# Fitting a nanobody to a GNAT family acetyltransferase

A surface that mixes greasy side chains with charged groups and exposed backbone sets a binder two tasks: cover the nonpolar parts, and leave no buried polar group without a partner. The target here, a GNAT family acetyltransferase from Actinomycetaceae, presents such a surface. All structures and binding outcomes below are computed, not measured.

Target sequence: MAIKIVNEASKVVVDGMNRLLPQLSSSATSMSEEDVARFLEQPSTTLFVYTPDDDPDNILGMLTLVVFEIPTGIRAWVEDVVVAEETRGQGAGRQLVDASVEYAHKIGAKTVDLTSRPTREAANRLYRRTGFEQRETNVYRYNC

Starting nanobody: EVQLVESGGGLVQAGGSLRLSCVASGITFSNYFMAWYRQPPGNERDWVATIGSGLRATADSVKGRFTVSRDNAKNTLYLQMNSLEPEDTATYYCWDPRDDIWGQGTLVTVSS

Here is the predicted structure of the unmutated complex.
């Protein structure tokens, strides 16, 4: 099992992402190779993938980390964490989260944040096990 | 192949200044994050400073004394170190987070 950062689009990456995207959102649309290339070229965005050691082209999980600067420091957010159904219970989610937090820490981010619906029990257990603390705060959304 | 080469280290008296350089080859700098770390003798590597496209962040231990900057045209990262203290003695490394590439380091020794 290996965690890797993806720096370039390829058919392997595009196919792997498109296999996982429907688990994140029922309204997710497929990404073209051009879409993936633009996504990967963003300086603030880092894509982590989970692959078997003996099959590195088999993307079984992914995580997007956003690292950005604001006047109060470097901040990081975990987005779009997904693990293939056939791989659940094998520690892939923990490895993805741990790698992303280590990366953010090494860049000098003061905190790593995420949001998770209360009904996502397995995800919430994962975040607590990896060291996240639930905060008492409000999250507001404006629909454009 | 990506390489990072640090320079500018040396022996300096407490209160003095040094400017470290890190020249990158094999890539073109962009808005990528770049970082400085240091490893005091017998200790782990500690984060010193990070520079991105807009703002800079520095470790509390060196805030106000060290400044990270970059010259993208020269593919060079800088660390200006002022008001040096003996506790700043370390090997200083630059780091490319996206490629996970480290330089070989440059030794800074601050004498009391």

Numbering is sequential along each chain and follows no antibody scheme. Each variant is made from, and compared with, the best design so far.

## CDR2 and its neighbouring loops

Will the target be bound less tightly after the binder edits Ser53His and Arg98His?

Result: Yes, less tightly, the prediction says. Binder Ser53 only grazes target Glu69, whereas Arg98 in CDR3 hydrogen-bonds to target Asn7 and the Leu40 backbone. The variant has no reliable pose. Losing arginine's reach may matter, but the edits cannot be judged separately.

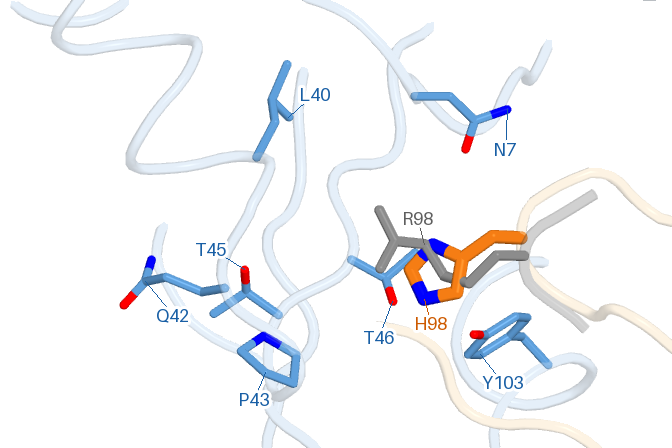
Arg98His is shown near target Asn7 and Leu40, with the old side chain gray, the new one orange and target residues blue. Only one of the repeated predictions is pictured each time, with dashes for its possible hydrogen bonds; the description keeps to bonds found in a majority of the models.

Do you think Ser53Ala with Leu55Ile pushes the predicted affinity up or down?

Result: Up, and both edits are carried forward. Binder Ala53 settles against target Pro43 and Ser44. Ile55 lies on target Val67, Phe68, Glu69 and Ile74, where leucine met Glu69, Ile70 and Pro71, and the backbone hydrogen bond to Glu69 passes from binder position 55 to Arg56. Isoleucine's earlier branching may suit this largely nonpolar patch.

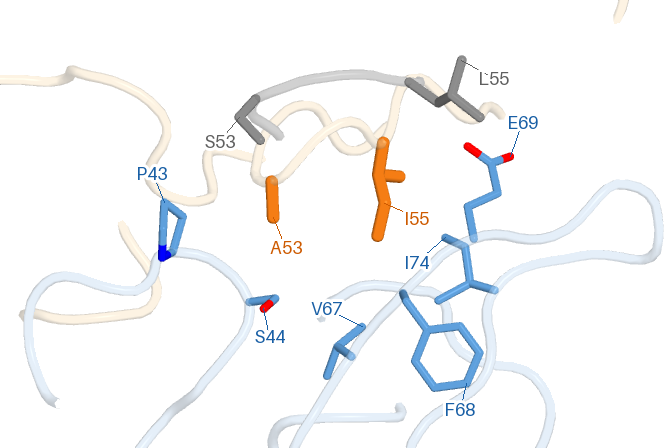
Leu55Ile and Ser53Ala are shown near target Pro43, Val67 and Glu69, with the old binder laid onto the new pose.

## The strand and helix face

In what direction, if any, would Phe33Tyr in CDR1 move modelled binding?

Result: Sharply downward. Both rings touch target Val67 and Ile107, and tyrosine adds a hydrogen bond to the Val67 backbone, while binder Ala53 loses target Ser44. Stripping water from the hydroxyl may cost more than the bond repays.

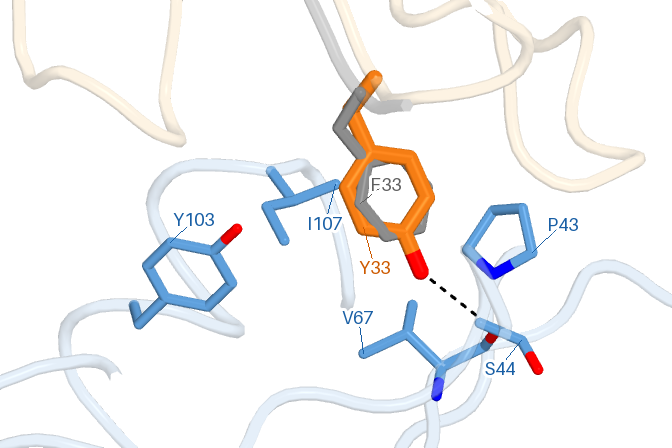
Phe33Tyr is shown near target Val67 and Ile107.

Is the target expected to be held less tightly after Trp95Asp in CDR3?

Result: Yes, less tightly. Tryptophan rests against target Lys106, which aspartate scarcely reaches, and nearby contacts shift. A broad ring along the lysine apparently serves better than a short side chain of opposite charge.

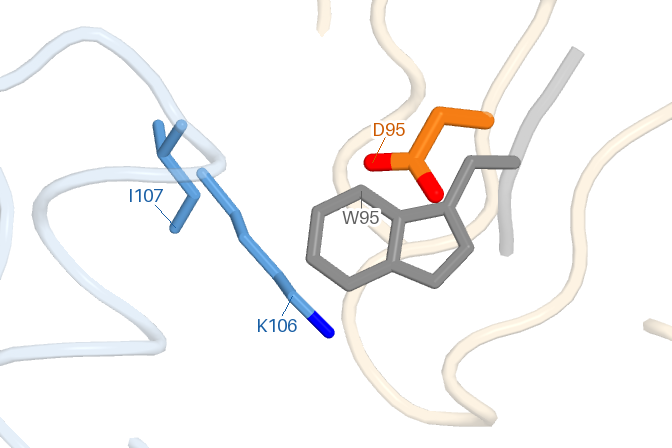
Trp95Asp is shown beside target Lys106 and Ile107.

Would you say Asn31Pro with Pro97Gln raises or lowers the computed affinity?

Result: It lowers it greatly. Binder Asn31 touches target Pro43, and binder Pro97 sits on target Tyr103 and Ile107. The variant cannot be placed with confidence. Adding or removing proline could reshape either loop, so neither edit takes the blame alone.

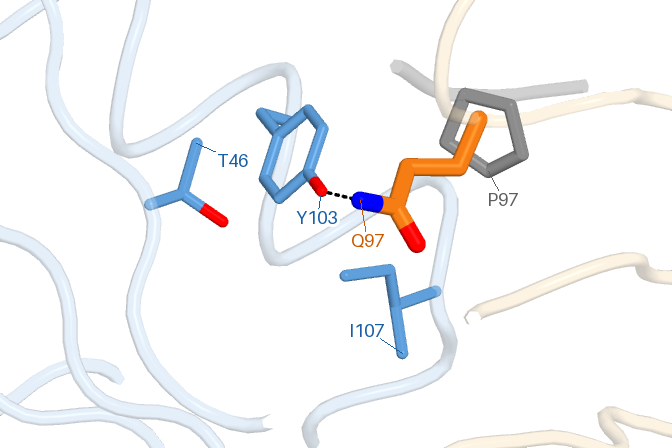
Pro97Gln is shown near target Tyr103 and Ile107.

Which way, if any, does Thr50Gly in CDR2 move predicted binding?

Result: Far downward. Threonine both presses on target Ile107 and hydrogen-bonds to its backbone. No dependable pose emerges with glycine, which presumably gives up that anchor and loosens the binder's backbone.

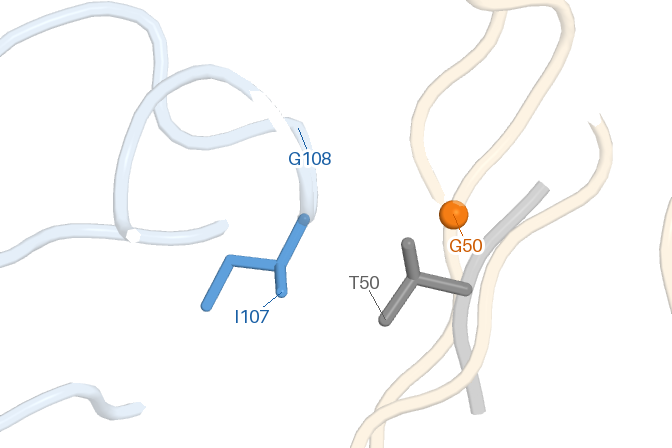
Thr50Gly is shown beside target Ile107 and Gly108.

## The rim and centre of the interface

Will modelled binding be weaker after Asp99Arg in CDR3?

Result: No, stronger, and the edit is kept. Aspartate hydrogen-bonds to target Asn7, whereas arginine merely brushes it. The contacts do not explain the gain.

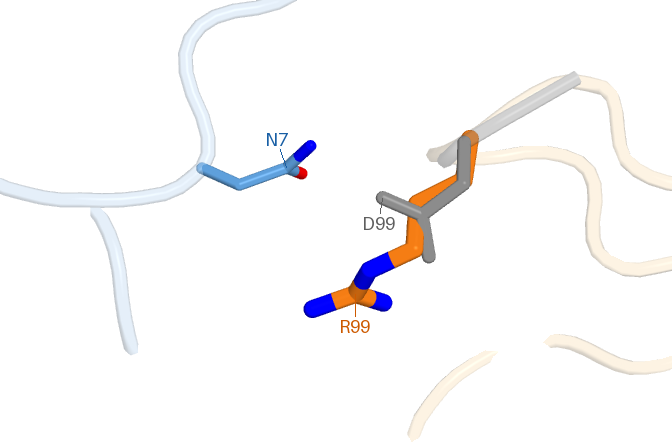
Asp99Arg is shown beside target Asn7.

With Arg99 in the binder, does Phe33Tyr push the expected affinity up or down?

Result: Steeply down. Tyrosine again keeps phenylalanine's contacts with target Val67 and Ile107 and bonds to the Val67 backbone. Binder Arg98 also gains a bond to the target Thr45 backbone, so extra hydrogen bonds seem not to offset a polar group in this greasy spot.

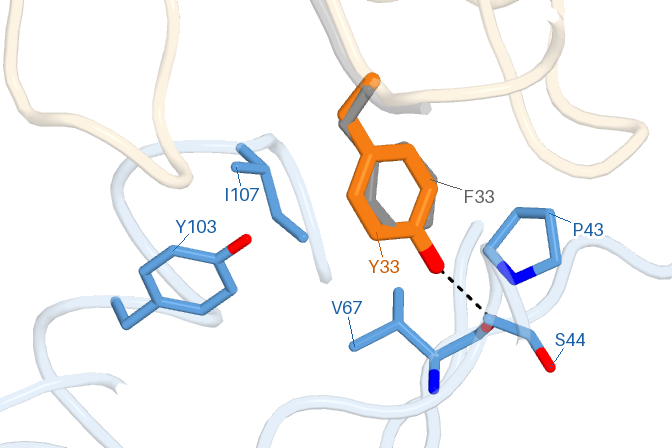
Phe33Tyr is shown among target Val67, Tyr103 and Ile107.

In what direction, if any, would Ala53Leu in CDR2 move computed binding?

Result: Downward. Alanine meets target Pro43 and Ser44, but leucine keeps only Pro43. Binder Phe33 loses target Ile107, although binder Thr50 gains target Ile74. The added bulk may nudge the loops out of position.

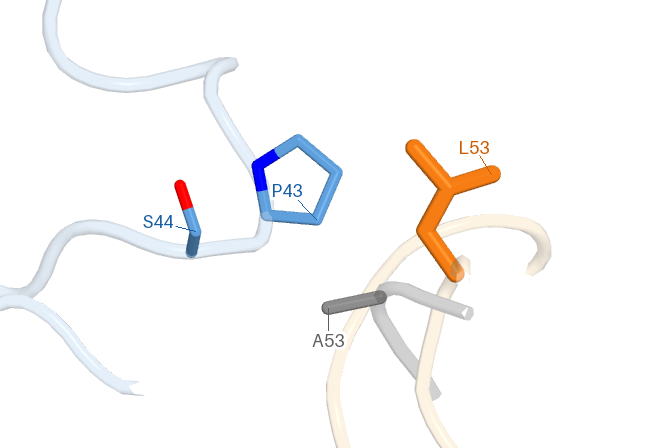
Ala53Leu is shown beside target Pro43 and Ser44.

Is a looser grip predicted after Phe33Ser with Pro97Phe?

Result: Yes, much looser. Binder Phe97 keeps proline's partners, target Tyr103 and Ile107, but Ser33 makes no lasting contact where its predecessor covered target Val67 and Ile107. CDR2 also loses some packing. The missing ring at 33 is a plausible cause, though this variant does not isolate it.

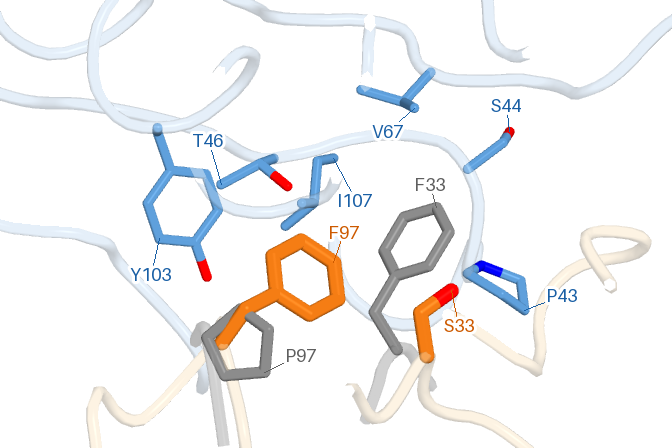
Pro97Phe and Phe33Ser are shown near target Val67, Tyr103 and Ile107.

## Around the target's Pro43 loop

In your view, does Arg98Lys in CDR3 push the modelled affinity up or down?

Result: Neither direction, it seems, so arginine stays. Lysine keeps the backbone hydrogen bond to target Asn7 and loses the side-chain one, instead bonding to the target Thr45 backbone and touching Thr46. One long, positive side chain appears able to replace the other.

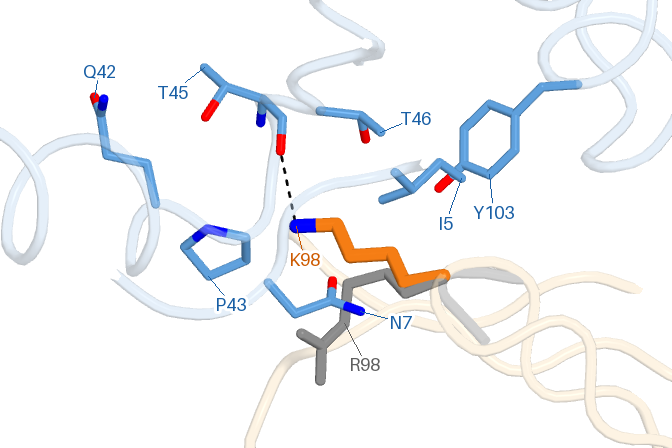
Arg98Lys is shown near target Asn7, Thr45 and Thr46.

Where, if anywhere, would Asn31Trp in CDR1 take predicted binding?

Result: Downward. Both side chains lean on target Pro43, so the large ring finds no new partner. The contacts offer no clear reason for the drop.

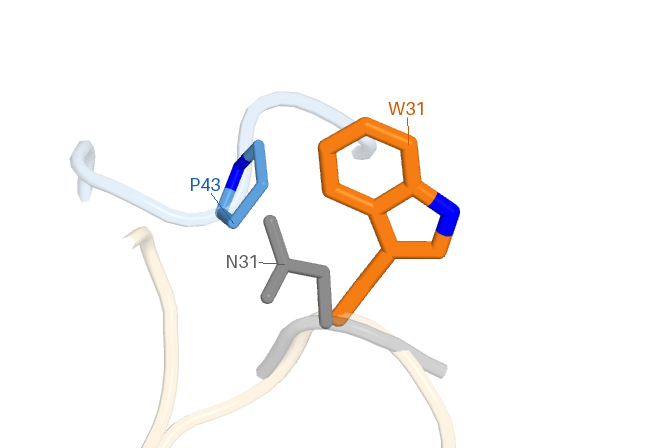
Asn31Trp is shown beside target Pro43.

Will the target be bound less tightly after Tyr32His with Phe33Tyr in CDR1?

Result: Yes, far less tightly, as computed. Histidine stays against target Pro43 but loses tyrosine's hydrogen bond to the target Glu41 backbone. Binder Tyr33 again bonds to the target Val67 backbone. Because Phe33Tyr alone causes a large drop, histidine's share is unclear.

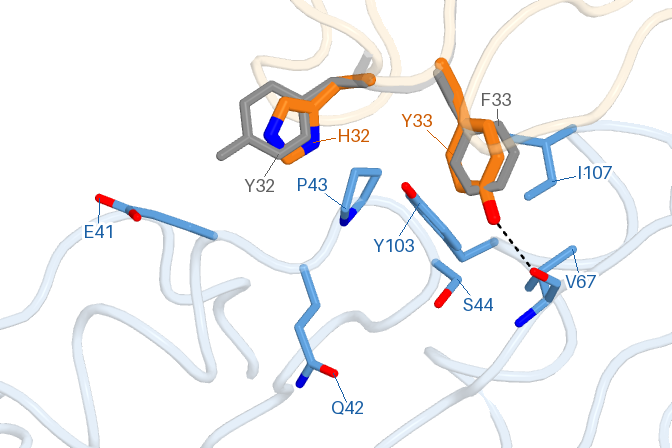
Phe33Tyr and Tyr32His are shown near target Glu41, Pro43 and Val67.

## CDR2 at the target's Glu69

Would you expect Gly54Val to send the predicted affinity up or down?

Result: Up, and it joins the best design so far. Glycine hardly meets target Glu69, whereas valine hydrogen-bonds to it through its own backbone. Binder Phe33 trades target Ile107 for Glu69 and Ile74, and binder Thr50 also reaches Ile74, while binder Asn31 and Tyr37 lose packing. Valine may act by favoring a different loop shape.

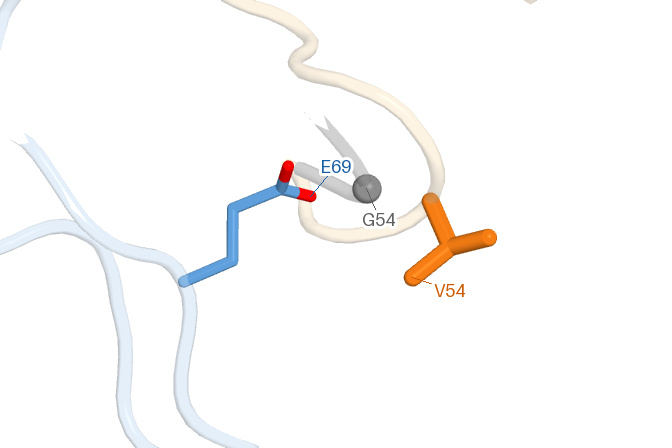
Gly54Val is shown beside target Glu69.

In what direction, if any, would the reversal Ile55Leu move modelled binding?

Result: Downward, so isoleucine stays. Both residues bond through their backbone to target Glu69 and lie against Glu69, Ile70 and Gly73. Leucine adds target Pro71, while binder Arg98 loses target Thr46. Side-chain shape probably matters more here than the added contact.

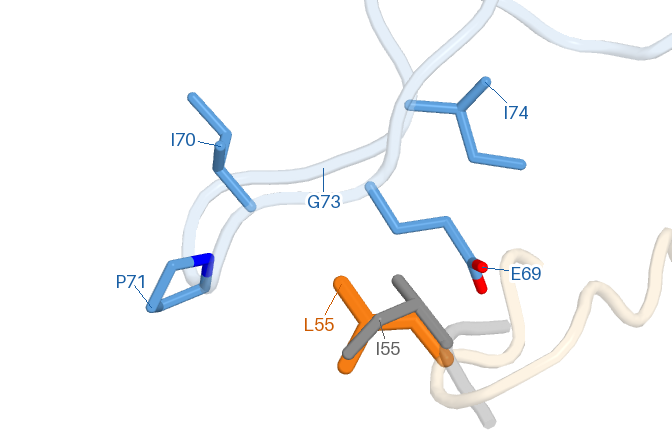
Ile55Leu is shown near target Glu69, Ile70, Pro71 and Gly73.

Is the target predicted to be bound less tightly after the reversal Ala53Ser?

Result: No, about equally tightly, and alanine is retained. Both make a backbone hydrogen bond to target Glu69, and serine's added side-chain bond brings no evident benefit. Together, the reversals suggest that Ile55 drove the earlier paired gain.

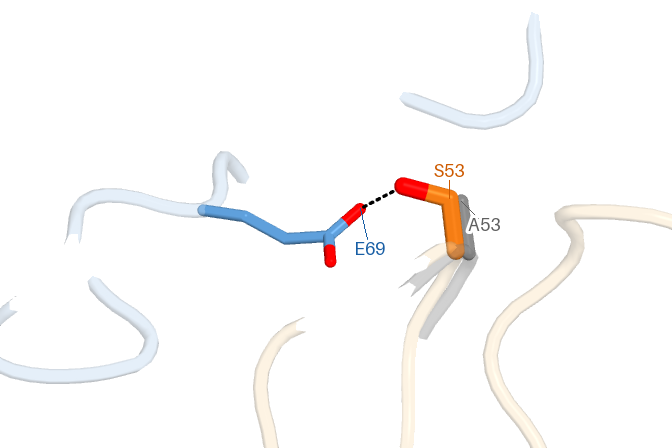
Ala53Ser is shown beside target Glu69.

## The whole interface

The overall best design carries Ser53Ala, Gly54Val, Leu55Ile and Asp99Arg. It is predicted to bind far better than the start, with moderate confidence in its modelled interface.

Final sequence: EVQLVESGGGLVQAGGSLRLSCVASGITFSNYFMAWYRQPPGNERDWVATIGAVIRATADSVKGRFTVSRDNAKNTLYLQMNSLEPEDTATYYCWDPRRDIWGQGTLVTVSS

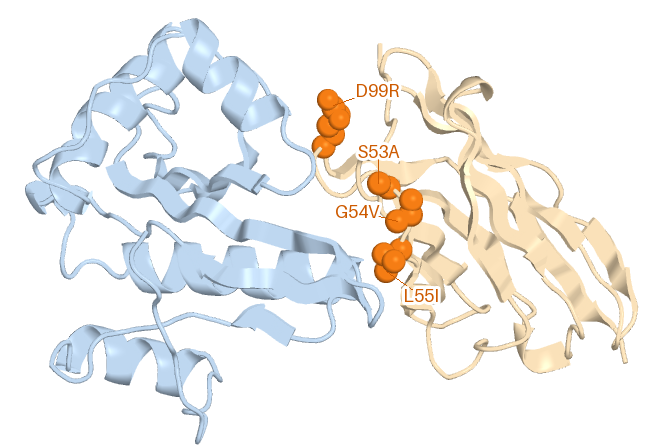
The final complex is shown with the target pale blue, the binder pale orange and side chains that differ from the start as orange spheres.

The predictions favor a largely nonpolar centre: binder Phe33 on target Val67 and Ile74, binder Thr50 touching and hydrogen-bonding to target Ile107, and binder Trp95 and Pro97 against the target helix bearing Tyr103, Lys106 and Ile107. In CDR2 they favor a small residue at 53, valine at 54 and isoleucine at 55, with the backbone bonding to target Glu69. At the binder's rim, they favor arginine or lysine at 98 beside target Asn7, and arginine over aspartate at 99.

They argue against a hydroxyl on the binder's ring at 33, glycine at 50, aspartate at 95, leucine at 55, and extra bulk at 31 or 53.